User: The target is a DUF2935 domain-containing protein from Clostridia.

Target sequence: MYCKCYFNNLCCVINEIILWSEISSEHPVFIKTVAALTNKNLSQSIVNRLNEVSNMFKPINERARDLKAACRQTSLIYLDVKKLIEEFLLHDGHFLMLIPDVKQYGKDDMVWQELLEHITHEQRFMFELFTNFQDLLD

Starting minibinder: DKKKKKKKEQLLKVIIKIMRARTRYRRRKYRNDDDDDDDDDEEELEDIFKLWRKVRDDLSELGDSDDDDYKEMIFQFDSSVSNFYKFKKKN

Modelled complex:
Amino acid sequence: MYCKCYFNNLCCVINEIILWSEISSEHPVFIKTVAALTNKNLSQSIVNRLNEVSNMFKPINERARDLKAACRQTSLIYLDVKKLIEEFLLHDGHFLMLIPDVKQYGKDDMVWQELLEHITHEQRFMFELFTNFQDLLD
Amino acid sequence: DKKKKKKKEQLLKVIIKIMRARTRYRRRKYRNDDDDDDDDDEEELEDIFKLWRKVRDDLSELGDSDDDDYKEMIFQFDSSVSNFYKFKKKN
């Protein structure tokens, strides 16, 4: 439990929200860039879903940055932080369900699979991390 | 062209390396932001930014200058890495 010693205030949790929402908003851009370079011809539906993922994490990042100044005032921001965690988990779950569909565009391309496996690994780590935060704040 | 294909493969590997370095650096900064002043991390990141600028320039050279979709892809890639570089400079 990496934040347990510091959980008597929400600064650690807010920093994790900022970090991982920024990374999560960037992953769809790297996927589209590599797809273009390797002629994966992603369907418009896949592209739209990737864009939606990126656009959903950006407001989470902005709201977390706005809360950071008050991160030691747990009672003031507690419900806002719980809401951010809930939204993060929703969109992370959507992203994790999307990635297997994206992998199908390059089953024999080891670089494509390595990229998507790296992204999957990070998004799964985030899901576990934020599930733990949700449990701790309940 | 075989040479062009090999260059694209090299660029893809550097993109993945940039993604990994970005994650590692941000994790350190956000977890230990008051005492995180590691010179080895800064040198690694400057090497990665040098590679990124080379990848951006090479991508621009590889594509058709009149392809608006290709230009937009390069712009989105450059914006994502440039935002990370600006984050580094602020800290």

All structures and binding effects discussed here are computed predictions, with no laboratory measurement behind them.

The first design is R22M/Y30S, both in the binder's helix 1. R22 lies against target I23, forms a salt bridge with E26 and hydrogen-bonds to H27, while Y30 rests on target L19. What happens?

Reply: Predicted binding is about the same, so the starting design remains the baseline. M22 meets target F30, S30 only grazes L19, and binder K8 gains a hydrogen bond to the target's L37 backbone. The new contacts may offset the lost ones.

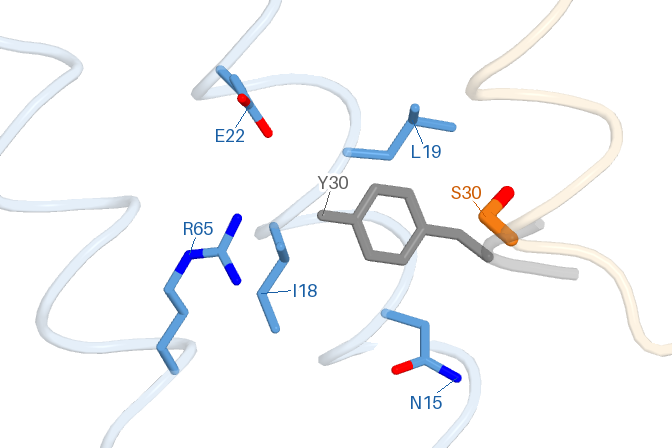
Y30S near target N15, L19 and E22, with the old side chain in gray, the new one in orange and target residues in blue. Only one of the repeated predictions is pictured each time, with dashes for its possible hydrogen bonds; a bond that most other predictions lack is treated as absent in the text.

User: What about Y30H/F77Y? Binder Y30 touches target L19, and F77, in helix 3, sits against target F30.

Reply: The calculation disfavors it. No reliable pose emerges, so the new contacts are unknown. Both mutations add polarity beside hydrophobic target residues, which could be costly.

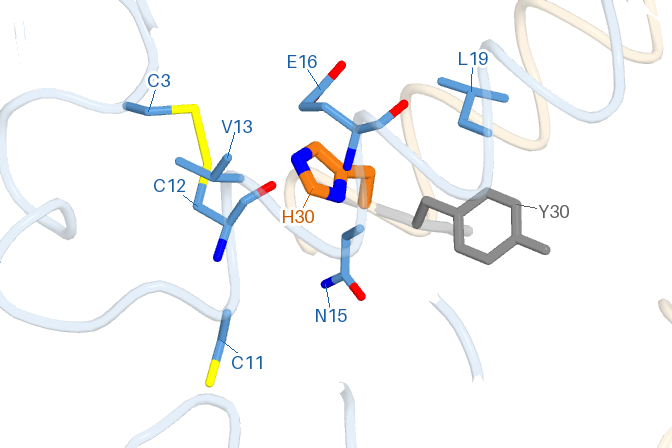
Y30H overlaid on the earlier pose, near target N15, E16 and L19.

User: Next is R20K/L59F. Binder R20 forms a salt bridge with target E114, and L59, in helix 2, contacts target L37.

Reply: Predicted binding hardly changes, and the baseline stays. The pose shifts, putting K20 against target H118 and leaving F59 without a stable partner. Binder R26 gains a salt bridge to target E16, while binder R22 loses its bridge to E26, so gains and losses may cancel.

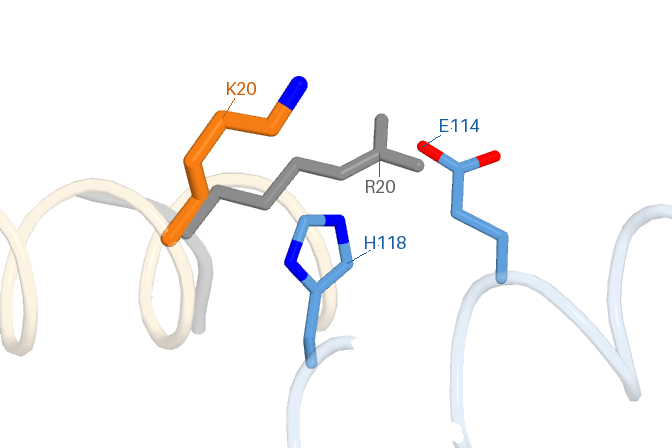
R20K near target E114 and H118, with the old binder overlaid on the new pose.

User: And E9Q/L11A? Neither of these helix 1 residues has a consistent contact with the target.

Reply: The pair is predicted to improve binding and becomes the baseline. Q9 and A11 have no consistent contacts either, so direct interactions do not explain the gain.

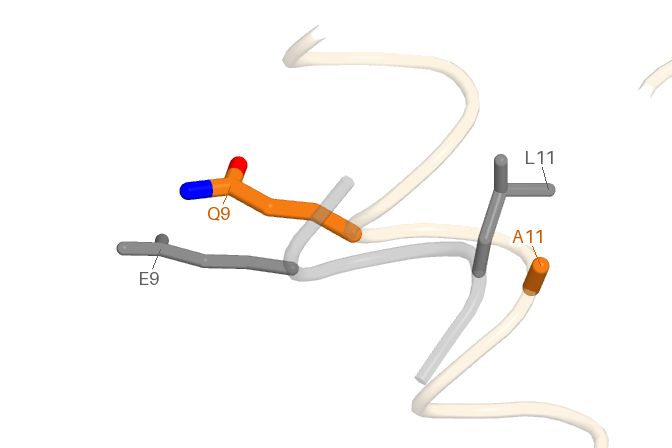
E9Q and L11A, with no target residue close enough to show.

User: How does Y30F/L59F fare? In this baseline, binder Y30 lies against target F125, and L59 still touches target L37.

Reply: Predicted binding is weaker, and the pose is uncertain. L59F was tolerated alongside R20K, which casts some suspicion on Y30F, but the baseline has changed since then.

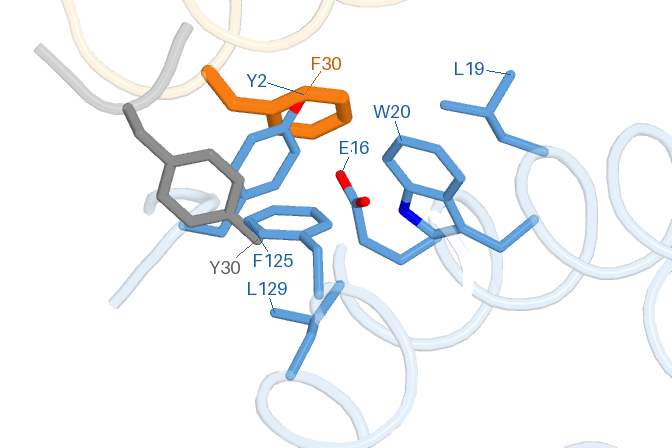
Y30F overlaid on the earlier pose, near target L19, W20 and F125.

User: Consider R26Q/Y30R/M73Y. Binder R26 contacts target W20 and I23 and forms a salt bridge with E122. Binder Y30 touches target F125, and M73, in helix 3, touches target K32 and T33.

Reply: This is predicted to impair binding. Q26 contacts target W20 and E122 without a salt bridge, R30 reaches Y2 and F125, and Y73 adds A36. Binder I15 and M19 lose contact with target F30 and H118, respectively. The lost charge pair and looser central packing may both contribute.

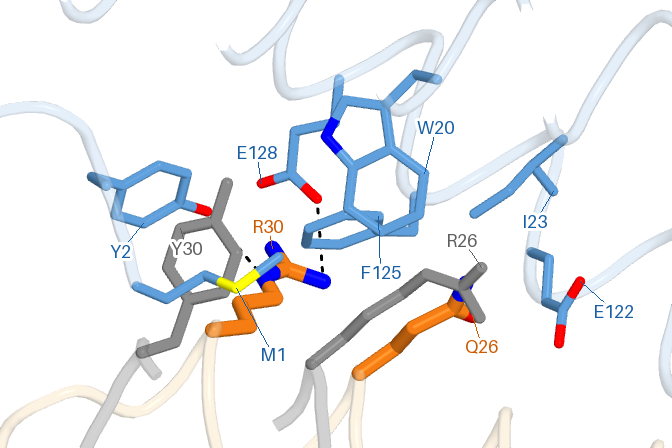
Y30R and R26Q near target Y2, W20, E122 and F125.

User: What of M19F/R26M/M73G? Binder M19, in helix 1, nestles among target F30, L115 and H118. Binder R26 has its bridge to target E122, and M73 touches target K32 and T33.

Reply: The calculation finds little difference, and the baseline is kept. In a different pose, F19 retains the methionine's partners and adds target I119 and E122. M26 lies on target W20 and F125, while G73 has no lasting contact. Broader packing by the ring may compensate for the lost salt bridge and helix 3 contacts.

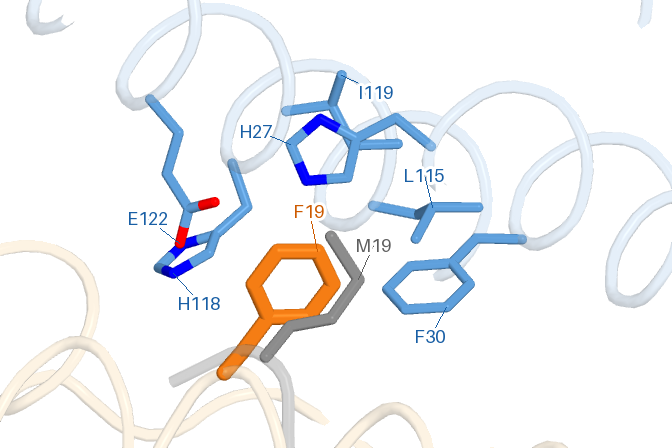
M19F among target H27, F30, L115, H118, I119 and E122.

User: Now R20K/Y30M. Binder R20 pairs with target E114, and Y30 rests on target F125.

Reply: Predicted binding is stronger, making this the new baseline. K20 keeps the salt bridge and also lies against target H118, while M30 settles on target N15 and L19. Binder I16 gains contact with target E114 and L115, and K8 hydrogen-bonds to the target's L37 backbone. Flexible methionine may help helix 1 seat itself, since R20K brought no gain when paired with L59F, though neither mutation is tested alone.

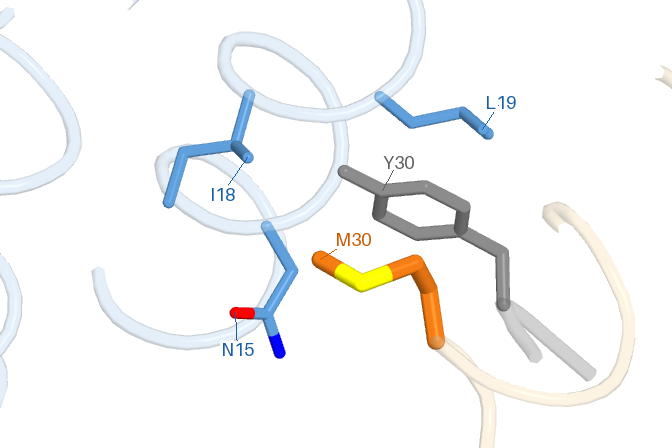
Y30M near target N15, I18 and L19, with the old binder overlaid on the new pose.

User: What does M73Y/F77Y do? Binder M73 now touches target T33 and L37, and F77 touches target F30 and T33.

Reply: It is disfavored by the calculation. Y73 contacts target K32, T33 and A36 but leaves L37, and Y77 keeps only F30. Binder K8 also loses its hydrogen bond. Each tyrosine has appeared in another disfavored design, suggesting that bulky, hydroxyl-bearing rings fit this largely nonpolar surface poorly.

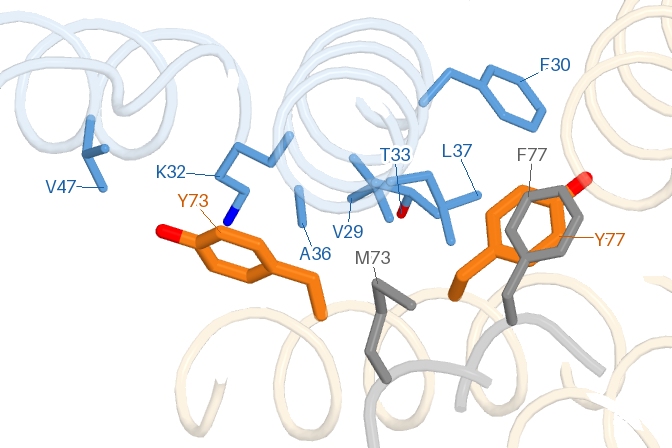
M73Y and F77Y near target F30, K32, T33, A36 and L37.

User: And R26Q/Y70R? Binder R26 now lies along target L19 and forms salt bridges with E22 and E26. Y70, in helix 3, covers target L37.

Reply: Predicted binding is much weaker. Q26 retains only target L19. R70 leaves L37, lying against A36 and hydrogen-bonding to its backbone and to N39. Those bonds probably cannot repay the loss of both the salt bridges and the aromatic cover over a leucine.

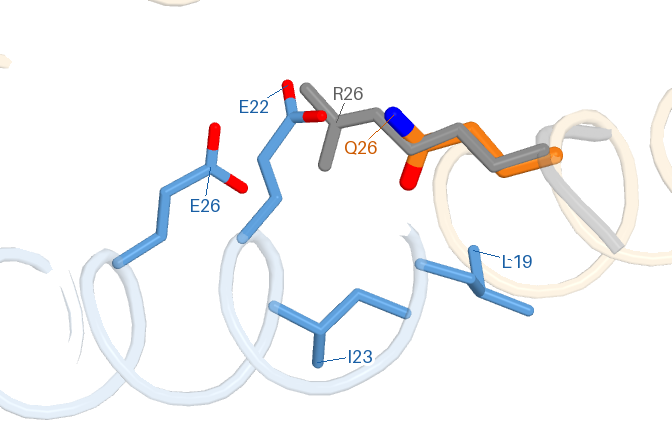
R26Q near target L19, E22, I23 and E26.

User: Take M19E/K20A. Binder M19 sits among target H27, F30, L115, H118 and I119, while K20 pairs with target E114 and touches H118.

Reply: The pair is predicted to impair binding severely, and no dependable pose is found. Glutamate would bury a charge in a mostly hydrophobic pocket that accepted phenylalanine, a likely cause. Alanine also removes the neighboring salt bridge.

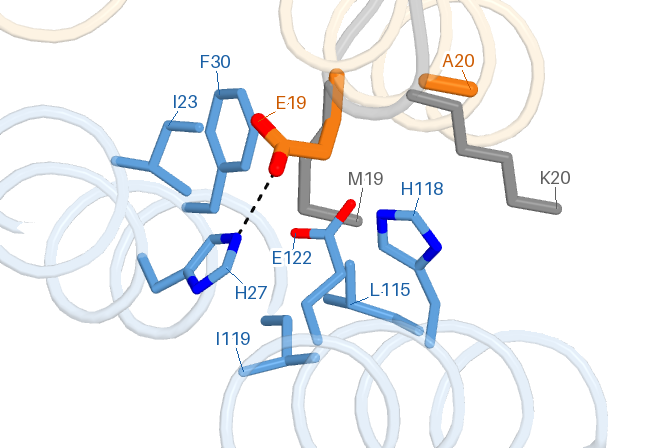
M19E and K20A near target H27, F30, L115, H118 and I119.

User: How about R26H/F77K? Binder R26 touches target L19 and pairs with E22 and E26, and F77 lies on target F30 and T33.

Reply: The calculation strongly disfavors it and cannot place the binder with confidence. Histidine is shorter than arginine and mostly neutral, so it probably cannot sustain the salt bridges, while lysine brings a charge to an aromatic contact. Either could be responsible.

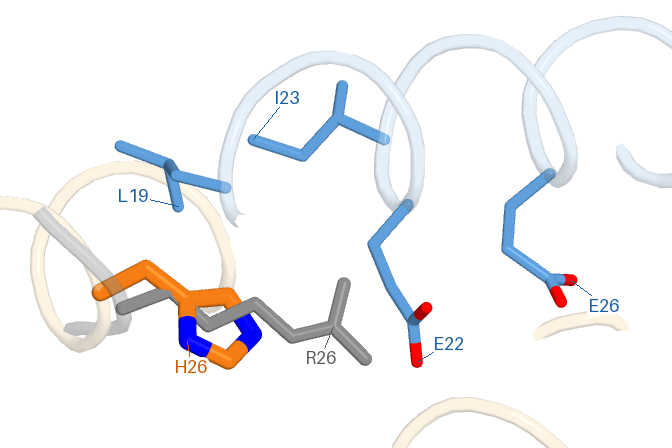
R26H near target L19, E22, I23 and E26.

User: Next comes K8Q/S82K/Y85R. Binder K8, in helix 1, hydrogen-bonds to the target's L37 backbone. S82 and Y85, in helix 3, have no regular target contact.

Reply: Predicted binding is much stronger, and this becomes the baseline. None of the new residues holds a stable contact. Elsewhere, binder K13, I15 and D69 gain contacts with target V111, V34 and V29, respectively. Binder I15 leaves target F30, M19 leaves H27, and K20 loses its bridge to E114. The benefit may come indirectly from how the helices sit, but the contacts do not establish a cause.

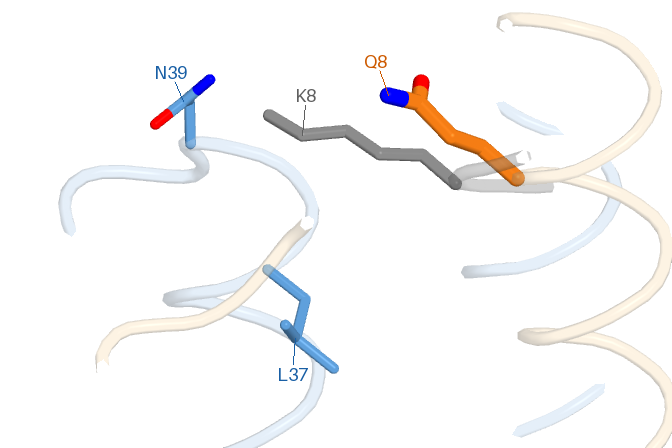
K8Q near target L37 and N39.

User: What about L12A/S80A? Binder L12, in helix 1, rests on target L37 and T38, while S80, in helix 3, has no persistent contact.

Reply: These mutations are predicted to impair binding. The pose shifts, with A12 touching target V34 and A80 touching target E26. Binder D69 loses target V29 and its salt bridge with K32. Alanine is probably too small to fill the leucine's place, although S80A may contribute.

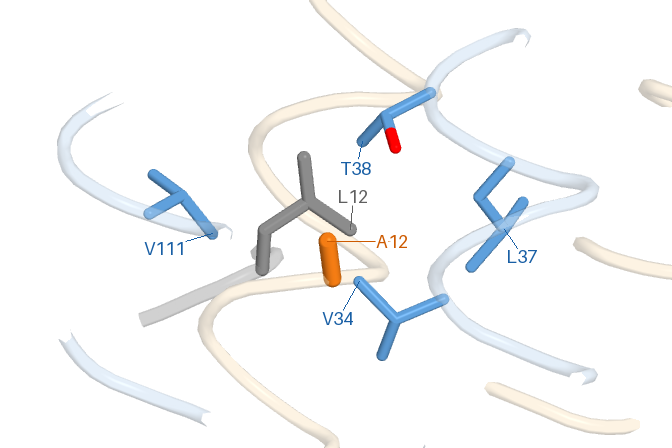
L12A near target V34, L37, T38 and V111.

User: And D34P/S79D/K88A? Binder D34 is in a loop, S79 and K88 are in helix 3, and none consistently touches the target.

Reply: Predicted binding falls sharply. The new residues make no stable contacts either, yet the pose moves, and binder K13, T23 and M30 lose their packing against target V111, E122 and L19, respectively. A stiffer loop or a more negative helix 3 could be involved, but the cause is unclear.

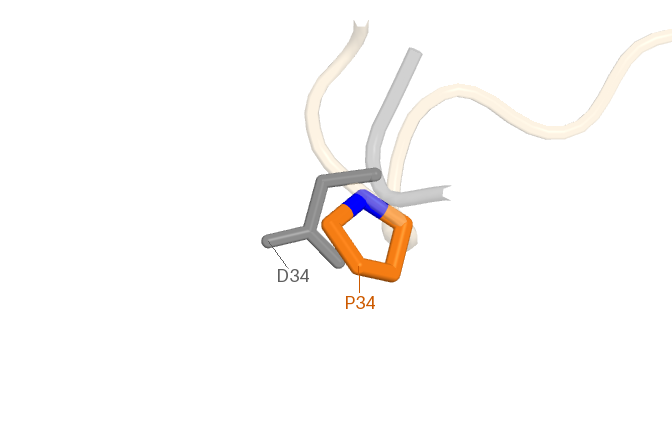
D34P with the old binder overlaid on the new pose and no target residue close enough to show.

User: What happens with K20R/R27K? Both are in helix 1, where K20 touches target H118 and R27 lies on target W20 and F125.

Reply: Predicted binding is far weaker, despite the unchanged charge. R20 still touches target H118, but K27 keeps only W20. Binder K13, I15 and I16 also lose target V111, V34 and E114, respectively. Arginine's flat end group may suit the aromatic pair better than lysine does, though the reversal at position 20 could matter too.

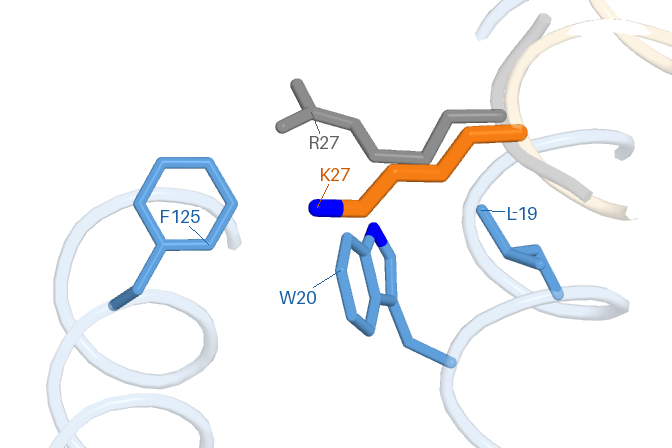
R27K near target L19, W20 and F125.

User: Which design is best overall, and what does this target want?

Reply: The best carries K8Q/E9Q/L11A/R20K/Y30M/S82K/Y85R. Its predicted binding is much stronger than the start's, and its interface is modelled with confidence.

Final sequence: DKKKKKKQQQALKVIIKIMKARTRYRRRKMRNDDDDDDDDDEEELEDIFKLWRKVRDDLSELGDSDDDDYKEMIFQFDSSVKNFRKFKKKN

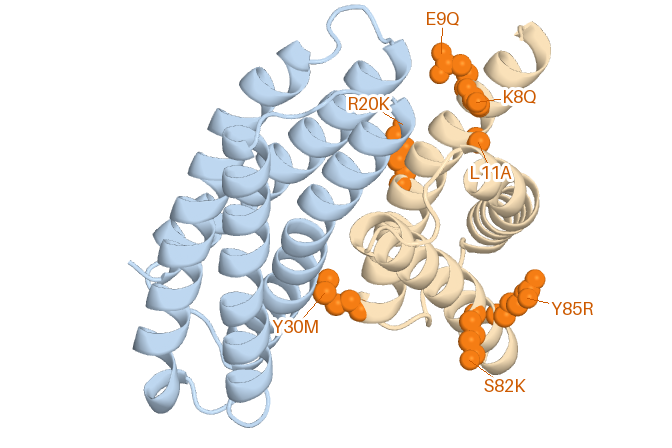
The final complex, with the target in pale blue, the binder in pale orange and the mutated side chains as orange spheres.

The predictions favor a hydrophobic stripe along helix 1: binder L12 on target L37 and T38, I15 on V34, I16 on L115, and M19 among F30, L115, H118 and I119. Phenylalanine appears tolerable at position 19.

Further along, they favor binder K20 against target H118, T23 hydrogen-bonded to target E122, R27 on target W20 and F125, and flexible M30 on target L19. Binder R22 and R26 meet the acidic patch of target E22 and E26, though methionine was tolerated at each in combination with other mutations. In helix 3, binder Y70, M73 and F77 cover target F30, T33 and L37, while D69 pairs with target K32.

The calculation disfavors designs that put charge at binder position 19, 70 or 77, tyrosine at 73 or 77, alanine at 12, glutamine or histidine at 26, or lysine at 27. These lessons all come from combined mutations, and positions with no direct contact can also shift predicted binding greatly in either direction.